# Designing a minibinder for QueE

The target is 7-carboxy-7-deazaguanine synthase (QueE) from Hyperthermus butylicus.

Target sequence: MSRSARRKTSALNTVLRVVEVFASIQGEGPFTGTYSVFVRLAGCNLRCPFCDTRYAWSLEAGKPLGVEELVEEIARYEPSLVVITGGEPLLQRHPLNSLVEGLESLGLRVQLETNGILPAPARDEQLWRVYHVVSPKDVPVRVPGAKLHPSWVDYARATGRAWFKFLVANEQHVREVAEYVAKLGIPRSRVYIMPLTPEKLDMKELLELHSRIASLAVKWRLNFSPRLHLLVQLP

Starting binder, the first template: GSLEELFEEFFEITYEMLEHIYKAMEAAKRGDEETAKKHIEEALKLSEKLLEIARKAGSPELEKLARHLHETIKEMKEAFEKGDFERAIELMWEIIETVFEIIDIIES

A model of the two together, with the target as the first chain:
């Protein structure tokens, strides 16, 4: 890196701790199938036993990257969607708002993935205008400490830019989700159920699980989320 | 259990404190010094509650981290008063790192 480039980097005080940046397909939720760039932020406030990105739990897993540098890297992929994920991205909220500002200035569409423990965006945040897929971990999977912040329901009603995605393994789990979302006043049109995939499923088992959960989604009048990237074996 | 309830309360207050830190940073970025000051003062109050809870939980490590949060937030208040936003960013990251240390201790 040239001396001039290093001085520009050191003069930038807005950084994010980033584990990885890569292009793939959004495999889950309302934007399933979209050509996306994923930005995985380091650090999580949960230790979910079913997490498939445990390497992002520690803040030390992330390298500090300047927001302007990161925006330029993302733009070079020419994504249809930028997916900000992690860990839990809202633990880096202030520099995350700066990243969103840079991405929106280029007209890039942004989706955030969050466990919903931290509050929804306020009206004066750049995050207010992006899409959010909120994945509560208190029901049905009952991860300790995983209480959904109530502001997410208000945010979803006010903006129409949040959806709620739940991991389920069976009909009892779906029943629990249905009761939970009804209690919170979350409309069915904003709710996705997604297969809770055990660690080592072969393709036949994975397809059978998808079929069962999709059938339950129809029965319970909820949206279904695949784990499409697993089905098509994409990185 | 009462210890589990103390840790749950500790997390809730830690996240509320962090929300105030972020609101203070956003206010300072736009030049709204009065709002930034109000949120920093709320964050200081919450860090004192964290110290009380750490003591009730009998955790010297959490107590040390809660004290560090309190002192770092005091430095951030001074940085805002001087208009030193670069220093405030450094202190925000120190707060974030301390929050992750707290998470690691309680989740271990």

All structures and the effects of all replacements come from computed models, not from measurements.

1. What happens when the binder takes F11->L and E19->Y, both in helix 1? Prediction: the variant comes out far behind in silico. In the template, F11 has no stable contact with the target, while E19 rests against target P119. The variant cannot be placed reliably, so its contacts offer no explanation.

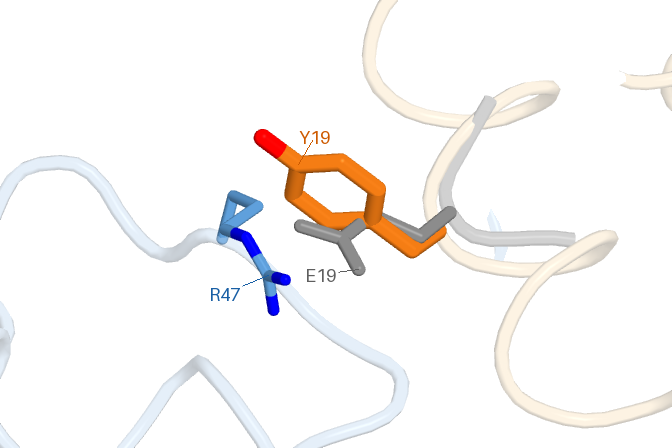
E19->Y near target R47, with the old binder overlaid on the new pose, the old side chain gray, the new one orange and target residues blue. In every panel, a dashed line is a polar contact in that particular model; the text goes by what most predictions agree on, which may be fewer bonds.

2. What if F11->L is paired with E19->F? Prediction: the calculation strongly disfavors this pair. Phenylalanine lacks tyrosine's hydroxyl, yet the binding position is again uncertain, so the hydroxyl alone is unlikely to explain variant 1.

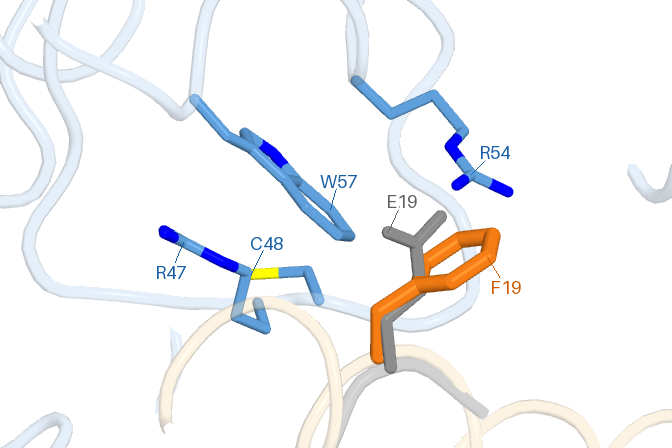
E19->F in an overlay on the new pose, with target R47, C48, R54 and W57.

3. How does F11->L fare with E97->Y in helix 4? Prediction: the pair is expected to hurt badly. Binder E97 only grazes target R17 and L59, and the variant has no dependable pose. Losing a negative charge near the arginine might matter, but the replacements are not tested separately.

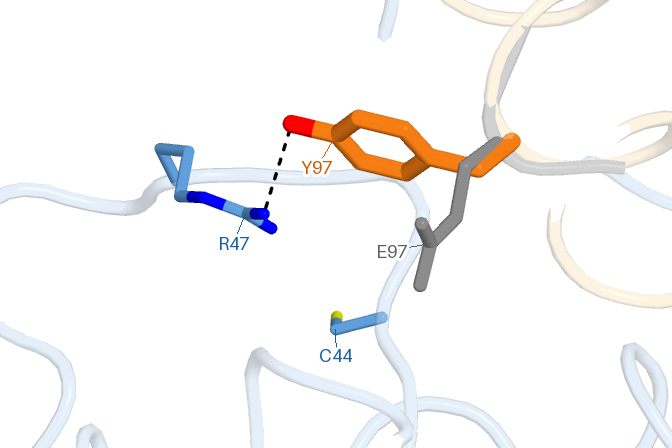
E97->Y in an overlay on the new pose, with target C44 and R47.

4. What about F11->L with I89->A and E90->D in helix 4? Prediction: this variant outperforms the template in silico and replaces it. Binder position 89 shifts from target N13 to A11, while positions 11 and 90 still lack steady partners. Elsewhere, binder E26, E86 and I103 gain contacts with target H94, A11 and L91, respectively. The small alanine may let the helices settle differently, and L11 is evidently tolerated here.

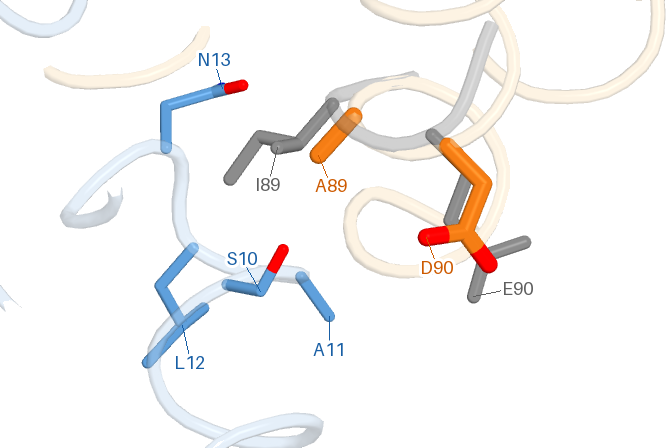
I89->A and E90->D beside target S10, A11, L12 and N13.

5. What follows from A89->Y and D90->E? Prediction: the calculation finds little difference, and the template stays. Binder Y89 lies against target T14 and H94 and hydrogen-bonds to the V15 backbone, while binder E90 has no lasting partner. Losses elsewhere, including binder Y22 against target Q92 and binder E86 against target A11, may offset what the larger ring adds.

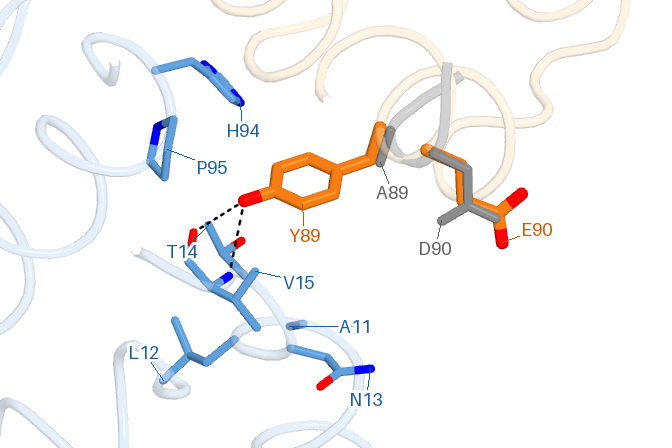
A89->Y and D90->E with target A11, T14, V15 and H94.

6. How do A89->I, D90->E and D104->W act together? Prediction: they are expected to diminish binding sharply. The first two restore starting residues. The third removes the salt bridge between D104, on binder helix 4, and target R47. Bulky, neutral tryptophan cannot supply that charge pairing, a plausible cause, although the new pose is too uncertain to interpret.

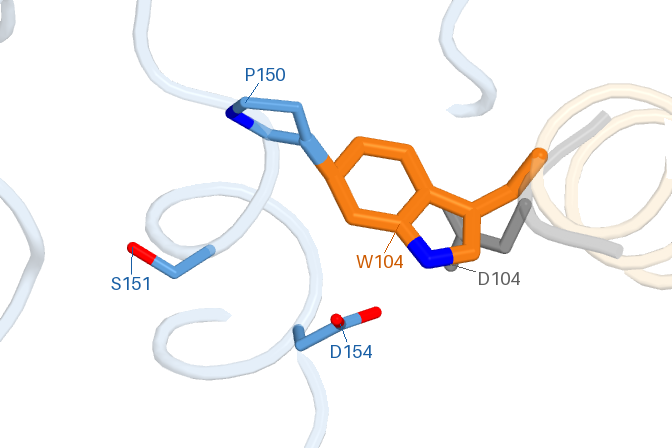
D104->W in an overlay on the new pose, with target P150, S151 and D154.

7. What if A89->I and D90->E come with D104->E? Prediction: the variant is roughly level in silico, so the template is retained. Binder I89 returns to target N13, binder E90 brushes target L12, and binder E104 keeps the salt bridge to target R47. Only position 104 separates this variant from the previous one, so glutamate is much preferred to tryptophan there, probably for its charge.

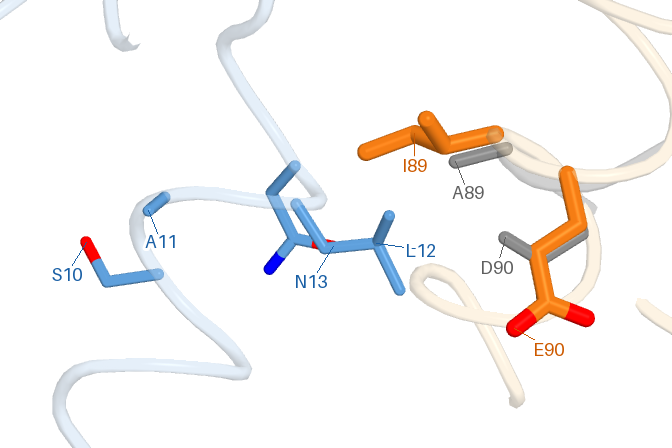
A89->I and D90->E beside target S10, A11, L12 and N13.

8. And if A89->I and D90->E come with E107->N? Prediction: the calculation slightly favors this variant. Near the end of binder helix 4, E107 only skims target N45, R47, P144 and G145, whereas N107 settles against R47. Binder I89 makes glancing contact with target N13 and T14, and binder E90 has no steady partner. The shorter, neutral amide may fit this loop better, though its effect is not isolated. This becomes the template, differing from the start only by F11->L and E107->N.

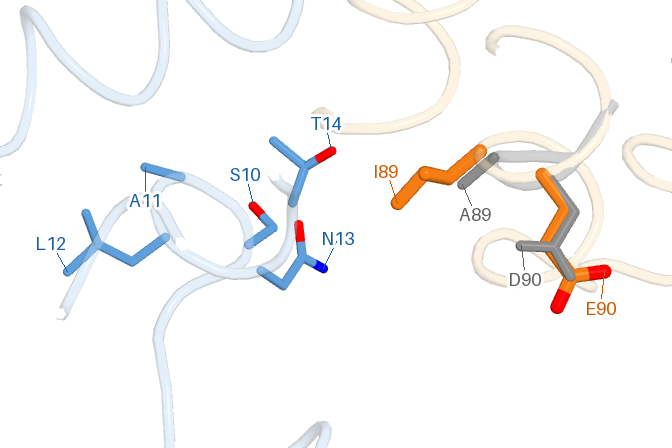
A89->I and D90->E with the target stretch from S10 to T14.

9. What do E19->L and N107->E do? Prediction: the variant underperforms severely in silico and has no trustworthy pose. In the template, E19 touches target P119 and also forms a salt bridge with target R93. Leucine cannot make that bridge, but the simultaneous loss of binder N107 may contribute too.

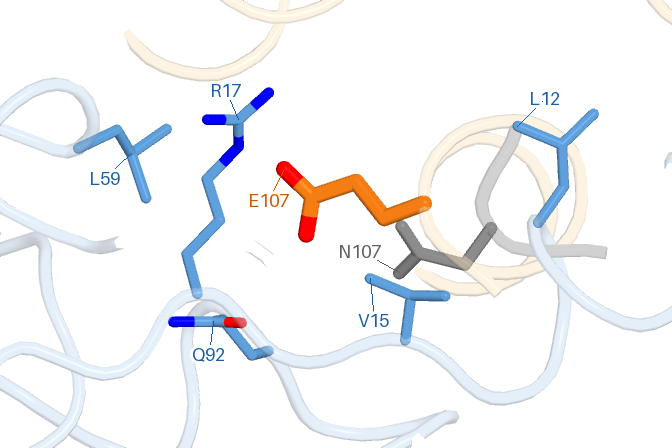
N107->E in an overlay on the new pose, with target L12, V15, R17, L59 and Q92.

10. How does E19->W fare alongside N107->E? Prediction: it falls far behind in the calculation. Tryptophan could in principle cover target P119, but it gives up the charge pairing with target R93, and no reliable placement emerges. Again, the two replacements cannot be judged separately.

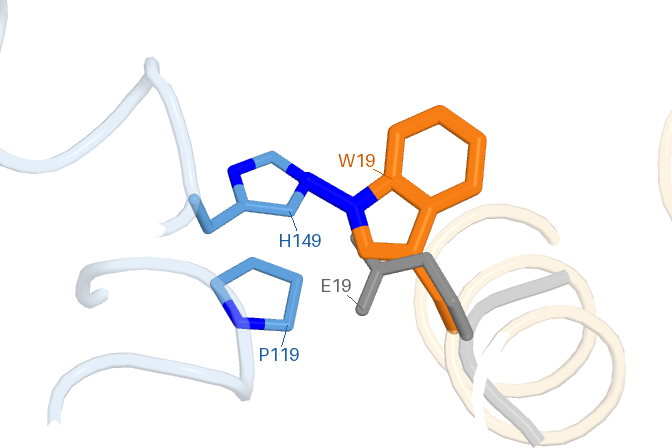
E19->W in an overlay on the new pose, with target P119 and H149.

11. What does I103->Y, in helix 4, do alone? Prediction: it is expected to hurt greatly. Binder I103 sits against target N45. Tyrosine reaches target C44 through R47 and hydrogen-bonds to the backbone of N45 and L46. Meanwhile, binder Y15, M92 and W93 lose target I117, P95 and Q92, respectively, although other contacts appear. The large ring may shift the whole binder, a reminder that more local contacts need not improve an interface.

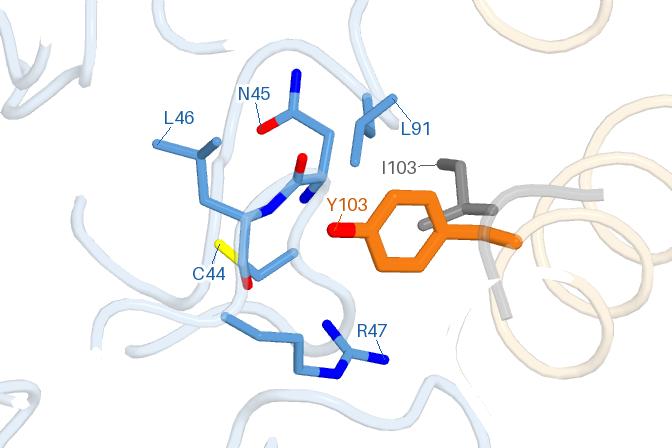
I103->Y with target C44, N45, L46, R47 and L91.

12. What comes of E19->Y, K23->R and E26->L, along one face of helix 1? Prediction: the set is expected to boost binding, and it becomes the template. Binder Y19 trades the salt bridge for packing against target R93 and still touches P119. Binder R23 forms a salt bridge with target D124, where K23 had no steady partner. Binder L26 gives up a hydrogen bond to target H94 and leans on target D124, whose backbone gains a hydrogen bond from binder R30. Since Y19 also appears in variant 1, its value probably depends on its company: R23, L26, N107 or some combination.

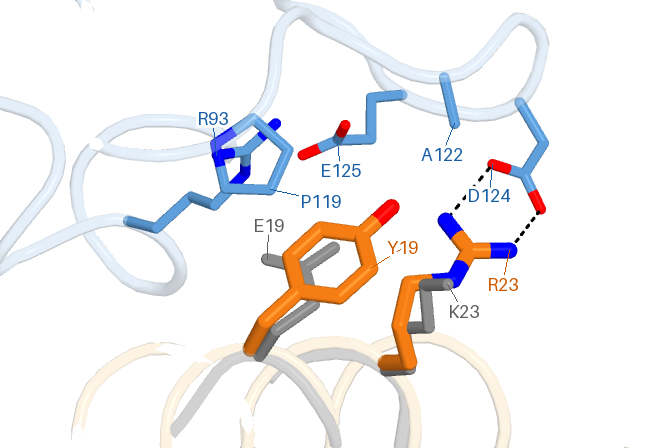
E19->Y and K23->R with target R93, P119, A122, D124 and E125.

13. What is the effect of E86->Q and I89->M in helix 4? Prediction: computed binding is about unchanged, and the template stands. Binder Q86 lightly touches target K8, T9 and S10, where E86 had no stable contact. Binder position 89 moves from target L12 to T14 and H94. This region seems to accept several arrangements without much preference.

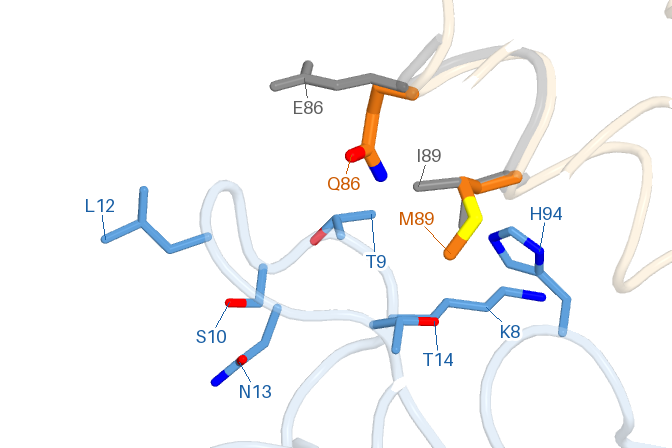
E86->Q and I89->M with target K8, T9, S10, L12, T14 and H94.

14. What happens with Y19->E, R23->K and N107->E? Prediction: the calculation heavily disfavors this variant. Binder E19 keeps target P119 but loses R93, and binder K23 makes no bridge to target D124. Binder R30 also loses its hydrogen bond to the backbone of target D124, while binder E107 still meets target R47. The retained L26 is evidently not enough, which suggests that at least one of binder Y19, R23 and N107 matters.

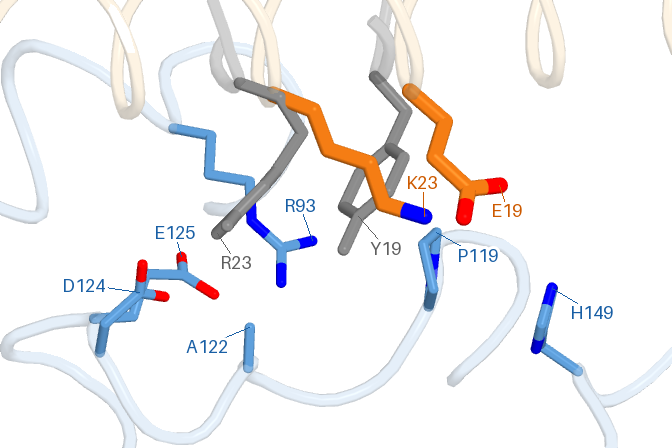
Y19->E and R23->K with target R93, P119, A122, D124, E125 and H149.

The best design is variant 12, which carries F11->L, E19->Y, K23->R, E26->L and E107->N. It comes out far ahead of the start in the prediction, with a confidently modelled interface.

Final binder: GSLEELFEEFLEITYEMLYHIYRAMLAAKRGDEETAKKHIEEALKLSEKLLEIARKAGSPELEKLARHLHETIKEMKEAFEKGDFERAIELMWEIIETVFEIIDIINS

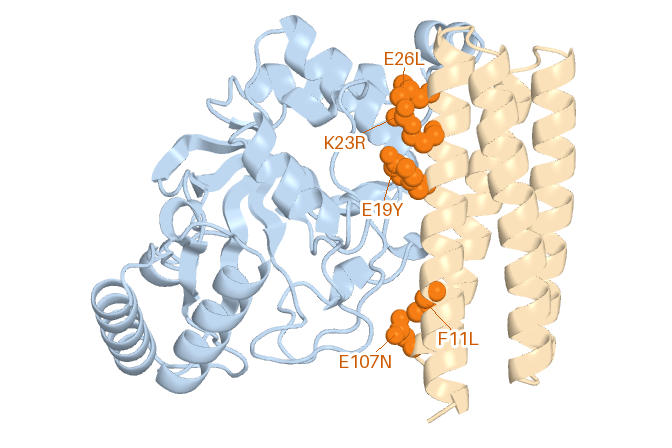
The final complex, with the target pale blue, the binder pale orange and side chains that differ from the start as orange spheres.

The predictions favor a binder that engages QueE through helices 1 and 4. On helix 1, they favor tyrosines for packing: Y15 against target N45 and I117, Y19 against target R93 and P119, and Y22 against target R93 and H94, with a hydrogen bond to the L91 backbone. Positive side chains follow, with R23 and R30 pairing with target D124 beside binder L26, and K29 pairing with target E101.

On helix 4, the modelled interface uses large nonpolar residues: M92 on target H94, W93 on target V15, R17 and Q92, and F100 on target G43, C44, L59 and L91. These three, like binder positions 15, 22, 29 and 30, are never varied, so their roles rest on contacts alone. Near target N45 and R47, the calculation favors isoleucine at binder position 103, an acid at 104 and, tentatively, asparagine at 107. Binder position 89 tolerates small and large side chains.

The predictions argue against tyrosine at binder position 103, tryptophan at 104 and possibly tyrosine at 97. They also disfavor leucine or an aromatic at 19 while the binder still carries K23, E26 and E107, so Y19 is best kept together with R23, L26 and N107.